Engineer: The target is a RelE/ParE family toxin from an alphaproteobacterial type II toxin-antitoxin system. Its site is mostly helical, and the binder is a nanobody.

Target sequence: MSRAVLAPIAERDLLQIVRWIAQDNPAVAMAFRDALNDIATSIGNHPEIGVVKSCLASPSTRFLTIKGFPYVVVYTTDKTPPLIVRVIHGARDFPEVLRDL

Starting nanobody: QVQLVESGGGLVQPGGSLRLSCAASGFTSDIYLMAWFRQAPGKEREGVSWLFSDDDETTYVDSVKDRFTISRHNANNTVYLQMNMLKPEDTAIYYCAALQLSTTGGVIDFSFYWGQGTQVTVSS

Modelled complex:
């Protein structure tokens, strides 16, 4: 069994997201934790599960939406286990947020 | 070992007041957030008020705003809920909850702890 791990920047993304969710409703933060753990396990077990977006990032970078939430996990398969490099809101400007990847 | 113990519930007339307490013990790391939830008969458990430990930022659901006040006592790990102008719809079991959050080792971990609850009944 494998689980994707968080890069330091992705940890900061998630802390901000959790704060934002919990300010509105702490019970929703519990659901977000469960969804995040599920997606990290899915990526770890099946690194190919996310989609490649060649216009935004290299082929080793994949995108997967967190079920039930408007957040997208951005991860790389260049590492074993896969590394989650960002977690961002799906409405954000992906080229701007991903410029340094 | 981690324990949350609520007290202060009881029977009160409409318009009355109660003060709930939640004593937290057994935590080996910082608590991220302390919260009060409630569950009325036949309804889902809902958040009432919560407090972030790092800056004491507080939030209230609209139905209790201006009537309930969450606070923390610095000398002990105790959170309070001052409930004023109580209404029959405030009748519920009130639960204390604590959230610990860690991202150590590249893994995110949330630990939620719940008390056993204290009954609040608002009735004529």
């Amino acid at each position: 069994m494998s689980r994707a791990v968080l890069a330091p920047i992705a940890e900061r993304d998630l802390l901000q997201i959790v704060r934002w969710i919990a300010q509105d409703n702490p019970a929703v933060a519990m659901a977000f934790r469960d969804a995040l753990n599920d997606i990290a396990t899915s990526i770890g077990n099946h690194p190919e599960i996310g989609v490649v977006k060649s216009c935004l990032a290299s082929p080793s970078t994949r995108f997967l939406t967190i079920k039930g939430f408007p957040y997208v996990v951005v991860y790389t398969t260049d590492k074993t286990p896969p590394l989650i490099v960002r977690v961002i809101h799906g409405a954000r400007d992906f080229p701007e947020v991903l410029r340094d990847l | 070992q981690v324990q949350l113990v609520e007290s202060g519930g009881g029977l009160v007339q409409p318009g009355g007041s109660l003060r709930l307490s939640c004593a937290a013990s057994g935590f080996t790391s910082d608590i991220y957030l302390m919260a009060w939830f409630r569950q009325a008969p036949g309804k889902e458990r809902e958040g009432v008020s919560w407090l972030f430990s790092d800056d004491d930022e507080t939030t209230y659901v609209d139905s209790v705003k201006d009537r309930f006040t969450i606070s923390r006592h610095n000398a002990n790990n105790t959170v309070y809920l001052q409930m004023n102008m109580l209404k029959p719809e405030d009748t519920a079991i009130y639960y204390c909850a604590a959230l610990q959050l860690s991202t150590t080792g590249g893994v995110i971990d949330f630990s939620f702890y719940w008390g056993q609850g204290t009954q609040v009944t608002v009735s004529s």

Analyst: All structures and binding outcomes here are computed predictions, and none has been measured. Numbering is sequential along each chain, with no antibody scheme.

Engineer: The first trial is F110→V in the nanobody's CDR3. The phenylalanine rests on target V18 and R33, and its backbone hydrogen-bonds to R33. Quick sanity check: gain, loss, or wash?

Analyst: A predicted gain, so this becomes the incumbent, the design that further mutations build on. Valine keeps the hydrogen bond and sits against target A29, M30 and R33. The smaller side chain may fit this helix more comfortably.

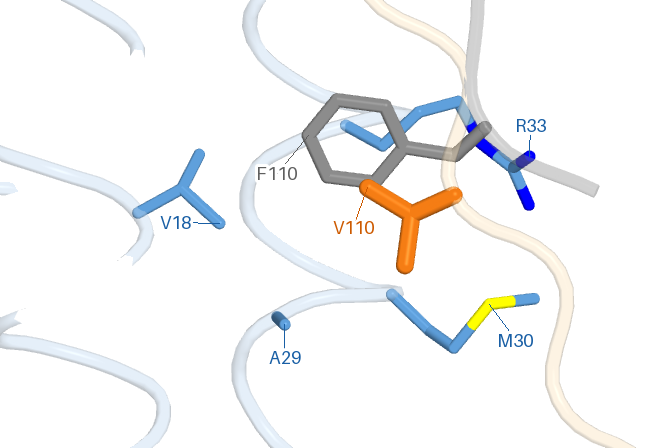
F110→V, with the old side chain gray, the new one orange, and target V18, A29, M30 and R33 blue. These views use one predicted model apiece and draw its polar contacts as dashes; the text goes by what most predictions agree on, which may be fewer bonds.

Engineer: In CDR2, D54 forms a salt bridge with target R19. How would D54→I change the interaction?

Analyst: It would weaken it greatly, by prediction. Isoleucine only grazes target R12, and the nanobody shifts. The charge pair probably helps position CDR2.

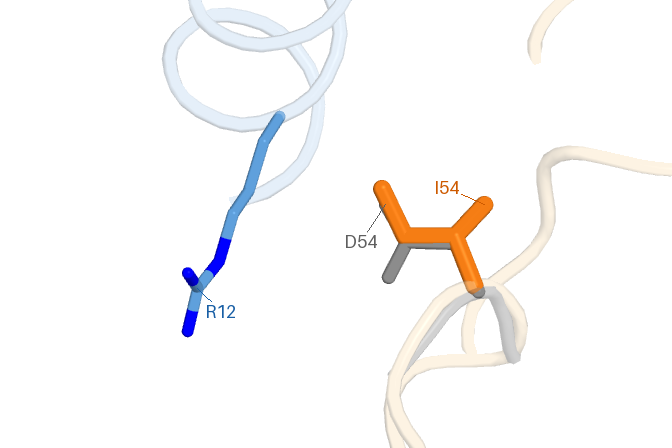
D54→I near target R12, with the old binder overlaid on the new pose.

Engineer: In CDR1, Y32 brushes target V18, R19 and A22, and L33 contacts target P26. In CDR3, I108 lies against target L14 and L36. Does binding survive Y32→N/L33→F/I108→Q intact?

Analyst: No, predicted binding weakens sharply, with no reliable placement of the nanobody. Polar glutamine may suit those leucines poorly, but the mutations' effects cannot be separated.

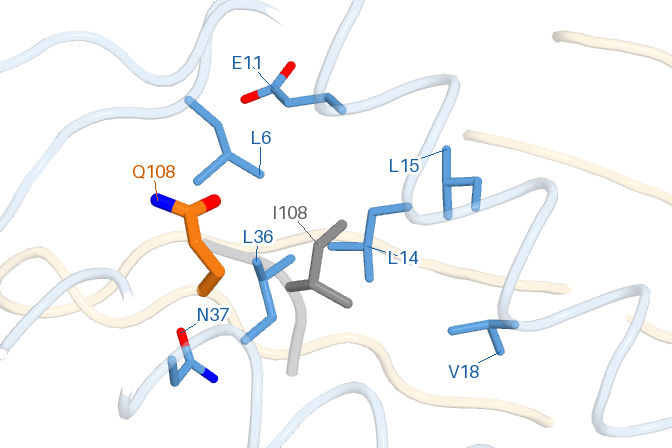
I108→Q, with target residues including L14, V18 and L36.

Engineer: CDR2's W50 hydrogen-bonds to the target backbone at A22 and Q23 and contacts Q23 and P26. Binder F52 covers target R19, A22 and Q23, while CDR3's F112 meets target P26 and M30. Is W50→I/F52→I/F112→M a gain, loss, or wash?

Analyst: A large predicted loss, leaving the complex uncertain. Removing these aromatic rings together plausibly costs too much contact surface, though no single mutation can be blamed.

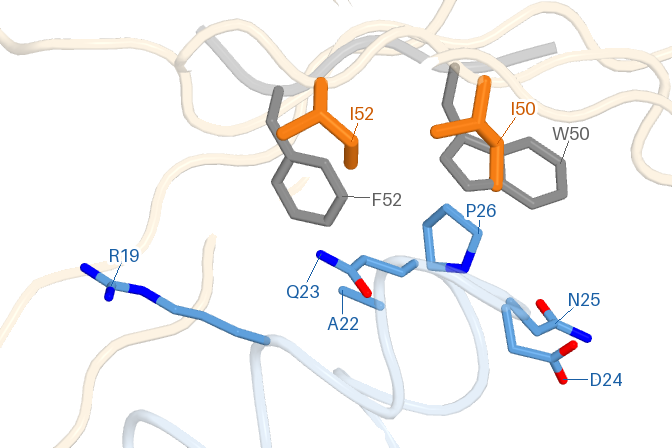
W50→I/F52→I, with target residues including R19, A22, Q23 and P26.

Engineer: Within CDR3, T103 contacts target L15, G106 skims target L6, and D109 pairs with target R33. How would T103→S/G106→A/D109→A change the interaction?

Analyst: It is predicted to weaken it severely, and no convincing arrangement emerges. The lost methyl, lost flexibility and lost charge could each contribute.

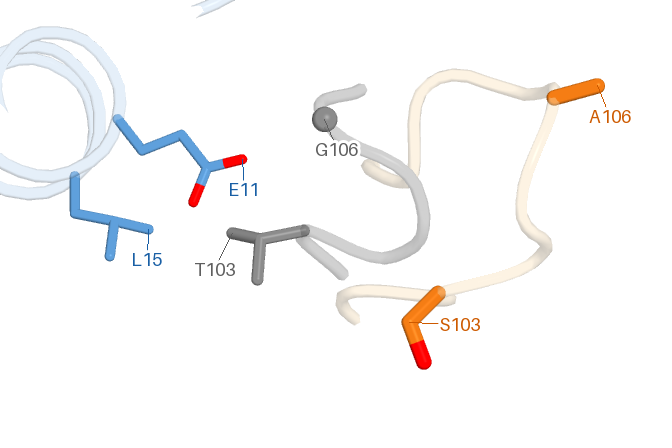
T103→S/G106→A near target E11 and L15, with the variant overlaid on the earlier pose.

Engineer: Take binder G106 alone, with its faint contact to target L6. Does binding survive G106→R?

Analyst: No, it is expected to weaken greatly. The nanobody moves, and arginine makes only glancing contact with target V5 and P81. The loop may depend on glycine's small size or backbone freedom.

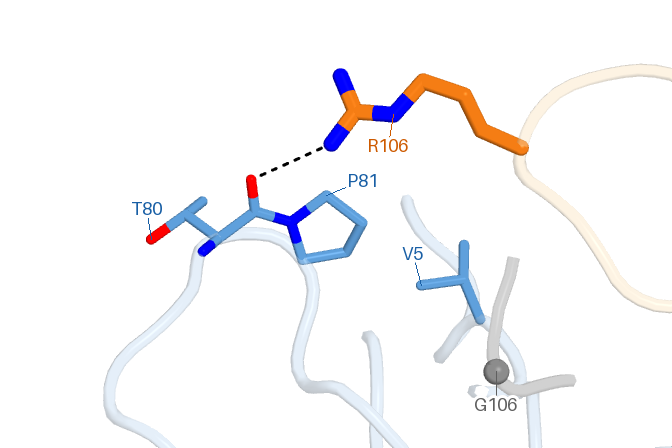
G106→R near target V5, T80 and P81, with the old binder overlaid on the new pose.

Engineer: Binder F112 rests on target P26 and M30. Quick check on F112→D: gain, loss, or wash?

Analyst: A large computed loss. Aspartate forms a salt bridge with target R33, but binder D109 loses its own. The design apparently gives up nonpolar contact merely to exchange one charge pair for another.

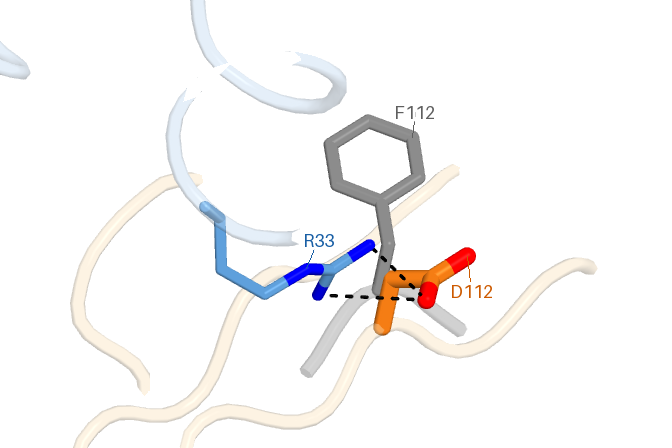
F112→D near target R33, with the old binder overlaid on the new pose.

Engineer: CDR3's L99 lightly contacts target P26 and A29. What would L99→D do to the interaction?

Analyst: It would weaken it markedly in the predictions. This aspartate also reaches target R33, but the nanobody shifts and binder W50 loses its hydrogen bond to the target's Q23 backbone. The new bridge probably cannot repay the disruption around it.

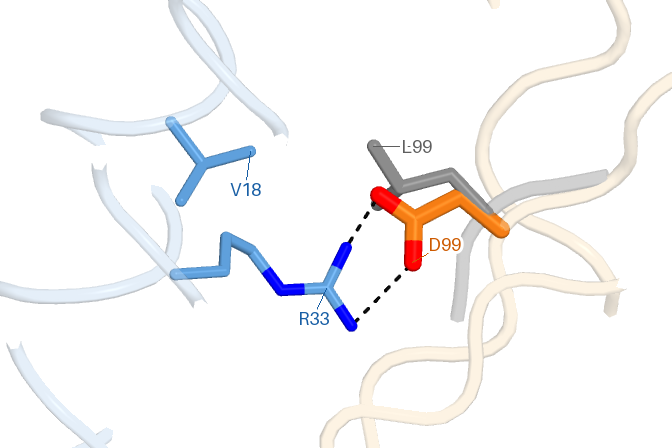
L99→D near target V18 and R33, with the old binder overlaid on the new pose.

Engineer: Back at binder G106, just within reach of target L6, does binding withstand G106→D?

Analyst: No, modelled binding falls steeply, without a dependable pose. Both charges fare badly here, which suggests that the difficulty is having a side chain at all.

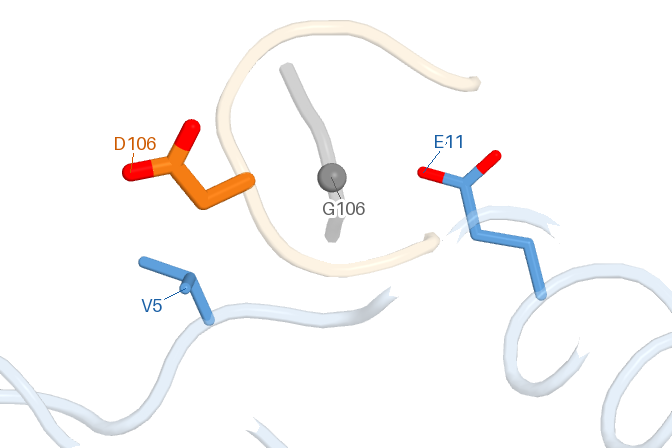
G106→D, with target V5 and E11.

Engineer: CDR3's L101 lies on target L15 and V18. L101→N: gain, loss, or wash?

Analyst: A heavy predicted loss, and the nanobody's position becomes uncertain. Asparagine is near leucine in size, but its amide likely finds no hydrogen-bond partner on this greasy patch.

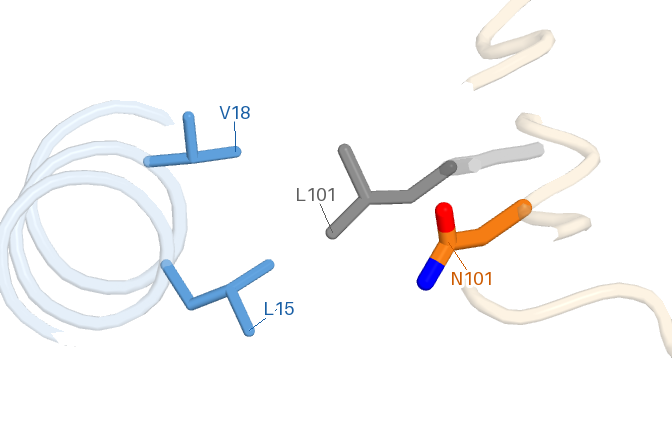
L101→N near target L15 and V18, with the variant overlaid on the earlier pose.

Engineer: Binder T103 also touches target L15. How would T103→N change things?

Analyst: Predicted binding would be far weaker, with no trustworthy complex. A compact, branched side chain may fit beside that leucine better than a longer, more polar amide.

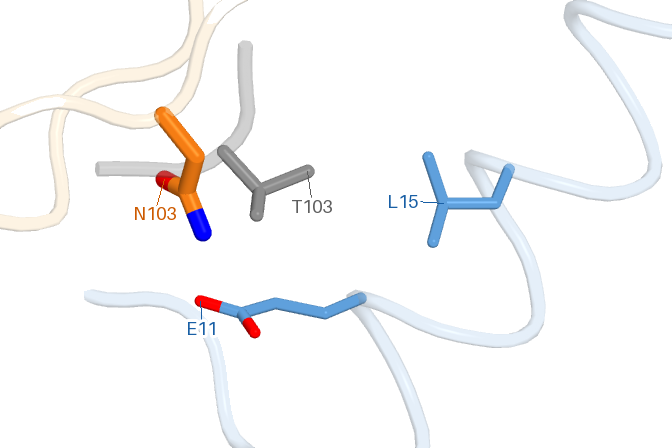
T103→N near target E11 and L15, with the variant overlaid on the earlier pose.

Engineer: Binder I108 nestles against target L14 and L36. Does binding survive I108→T intact?

Analyst: No, it weakens drastically in the predictions, which settle on no clear pose. Threonine keeps the branching but is smaller and polar, so this spot probably needs hydrophobic bulk.

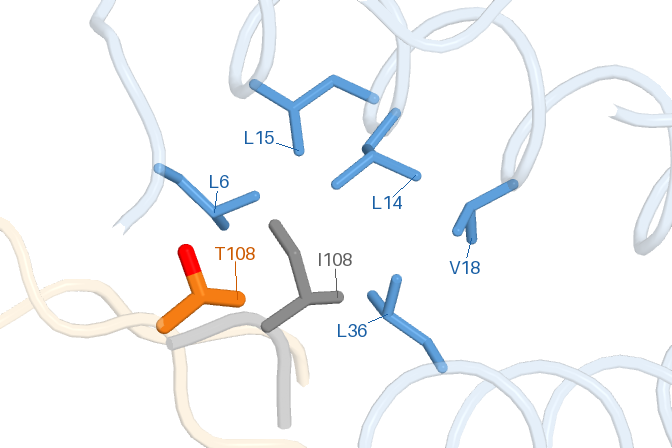
I108→T near target L14, V18 and L36, with the variant overlaid on the earlier pose.

Engineer: From that same isoleucine on target L14 and L36, is I108→L a gain, loss, or wash?

Analyst: A predicted gain, and it joins F110→V in the incumbent. Leucine contacts target V18, F32, R33 and L36, and its backbone hydrogen-bonds to target N37. Moving the branch one carbon outward seems to let the same volume fit better between the helices.

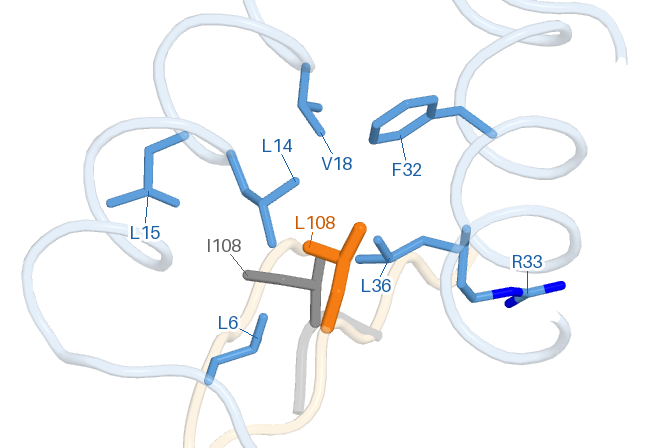
I108→L, with target residues including V18, F32, R33 and L36.

Engineer: In this incumbent, binder T103 leans on target E11. How would T103→V change the interaction?

Analyst: It likely wouldn't change predicted binding, so threonine stays. Valine contacts target E11 and L15. Binder G106 switches its backbone hydrogen bond from target L6 to R3, and binder D109 loses its salt bridge. Valine mimics threonine's outline, so shape may matter more than the hydroxyl.

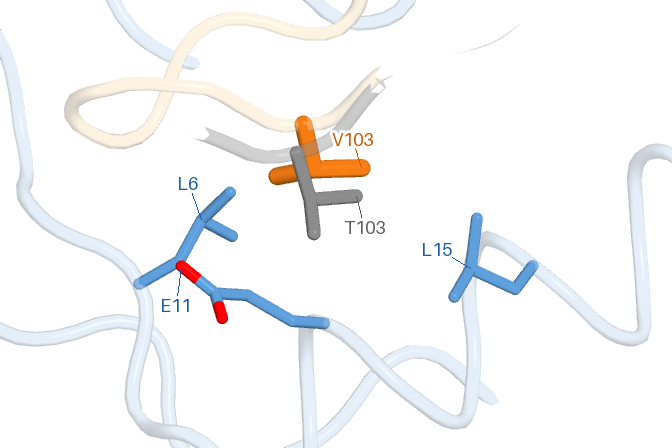
T103→V, with target L6, E11 and L15.

Engineer: Binder L33 touches target P26, binder D109 pairs with target R33, and binder F112 covers target P26, A27 and M30. Does binding survive L33→D/D109→N/F112→V?

Analyst: Yes, and it is predicted to improve, so all three enter the incumbent. In a shifted pose, binder D33 forms a salt bridge with target R19, N109 only brushes target R33, and V112 retains target P26 and M30. Binder T59 gains a hydrogen bond to target Q23. The new charge pair may help, but its effect is not isolated.

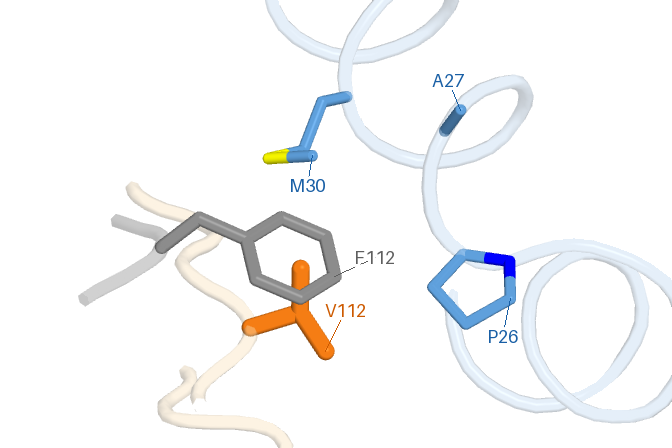
F112→V, with target P26, A27 and M30.

Engineer: CDR1's I31 grazes target L15 and R19. Binder L108 now sits among target L14, V18, F32, R33 and L36, and V110 against target V18, M30 and R33. Their backbones hydrogen-bond to target N37 and R33, respectively. I31→T/L108→F/V110→D: gain, loss, or wash?

Analyst: A large predicted loss, with no credible placement. Phenylalanine may crowd the groove, and aspartate may bury a charge against nonpolar residues. Their shares, and that of I31→T, are unknown.

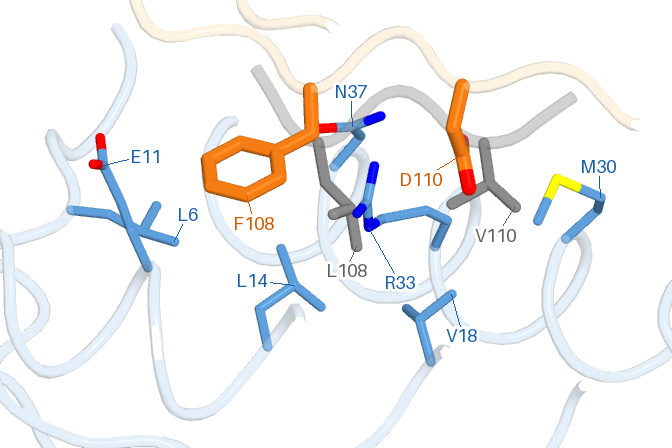
L108→F/V110→D, with target residues including L14, V18, M30 and R33.

Engineer: CDR3's V107 has only marginal contact with target R3 and N37. How would V107→I affect the interaction?

Analyst: Little change is expected, and the incumbent stays. Isoleucine skims the same residues, so its extra carbon probably finds little to bury against.

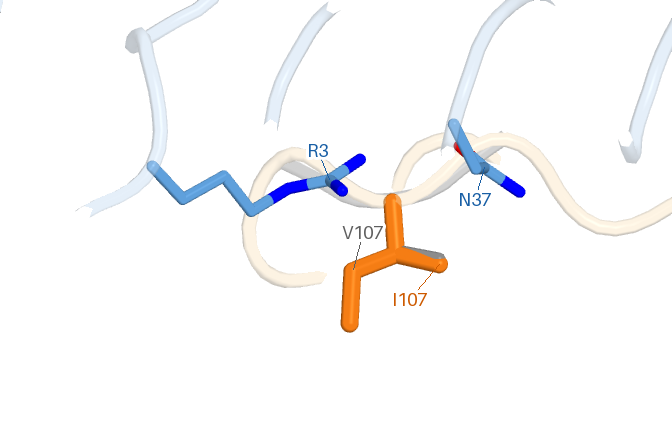
V107→I, with target R3 and N37.

Engineer: Binder L99 now rests on target A22. Does binding survive L99→F?

Analyst: Yes, intact but no stronger by prediction, so leucine stays. The ring reaches target A22 and P26, while binder W50 loses its contact with target A22 and its hydrogen bond to Q23, and binder V110 leaves target M30. The gains and losses may cancel.

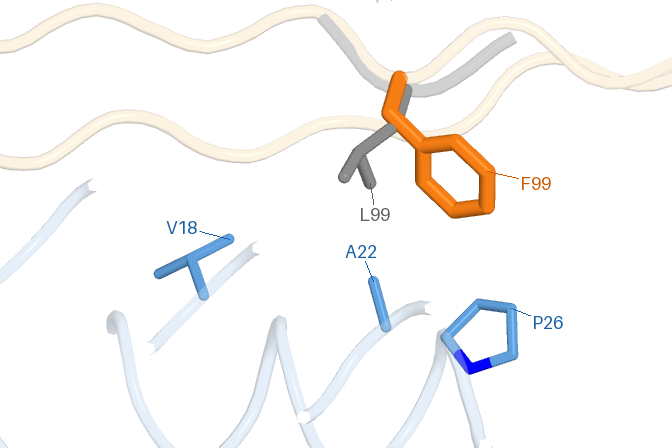
L99→F, with target V18, A22 and P26.

Engineer: Binder D33 pairs with target R19, F52 lies on target R19 and Q23, and V107 skims target R3 and N37. Is D33→T/F52→L/V107→T a gain, loss, or wash?

Analyst: A predicted loss, though a less severe one. Binder T33 makes no lasting contact, L52 keeps only target R19, and T107 meets target R3. Binder D54 also loses its bridge to R19. A poorer hold on that arginine is a plausible cause, but no one mutation can be singled out.

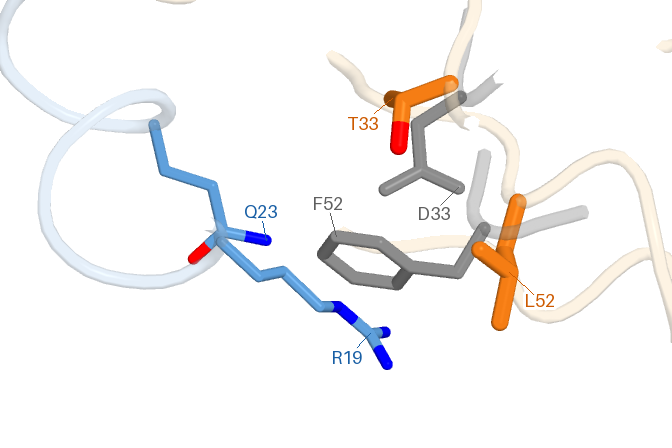
D33→T/F52→L, with target R19 and Q23.

Engineer: Which design comes out best overall?

Analyst: The one carrying L33→D/I108→L/D109→N/F110→V/F112→V. Its predicted binding is far better than the starting nanobody's, and its interface is modelled with confidence.

Final sequence: QVQLVESGGGLVQPGGSLRLSCAASGFTSDIYDMAWFRQAPGKEREGVSWLFSDDDETTYVDSVKDRFTISRHNANNTVYLQMNMLKPEDTAIYYCAALQLSTTGGVLNVSVYWGQGTQVTVSS

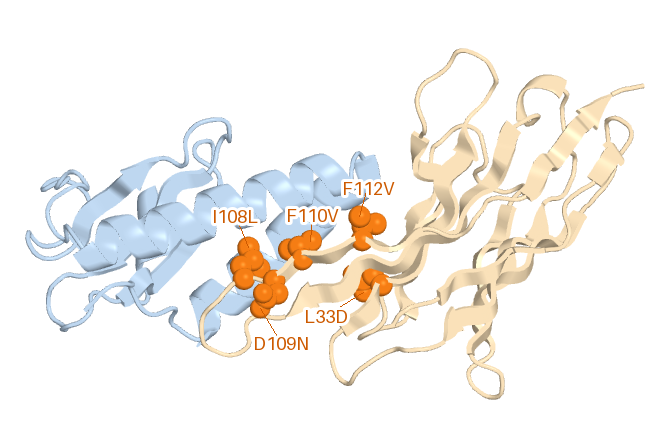
The final complex, with the target pale blue, the binder pale orange, and side chains that differ from the start as orange spheres.

Engineer: So what does this target want from a binder?

Analyst: The predictions favor well-fitted aliphatic side chains along CDR3. That means leucine at 108 in the groove around target L14, V18, F32 and L36, leucine at 101 over target L15 and V18, and valine at 110 beside target M30 and R33. Binder position 112 suits a nonpolar residue, 103 takes threonine or valine, and 106 does best as glycine. Positions 99 and 107 accept somewhat larger hydrophobic residues without benefit.

They also favor binder aspartates at 33 and 54 around target R19, with aromatic W50 and F52 over target A22, Q23 and R19, although the evidence for 33, 50 and 52 comes only from combined mutations.

They disfavor polar replacements at binder 101 and 108, asparagine at 103, side chains at 106, and removing the charge at 54. They also disfavor aspartate at 99 or 112, where a new salt bridge to target R33 comes with much weaker predicted binding.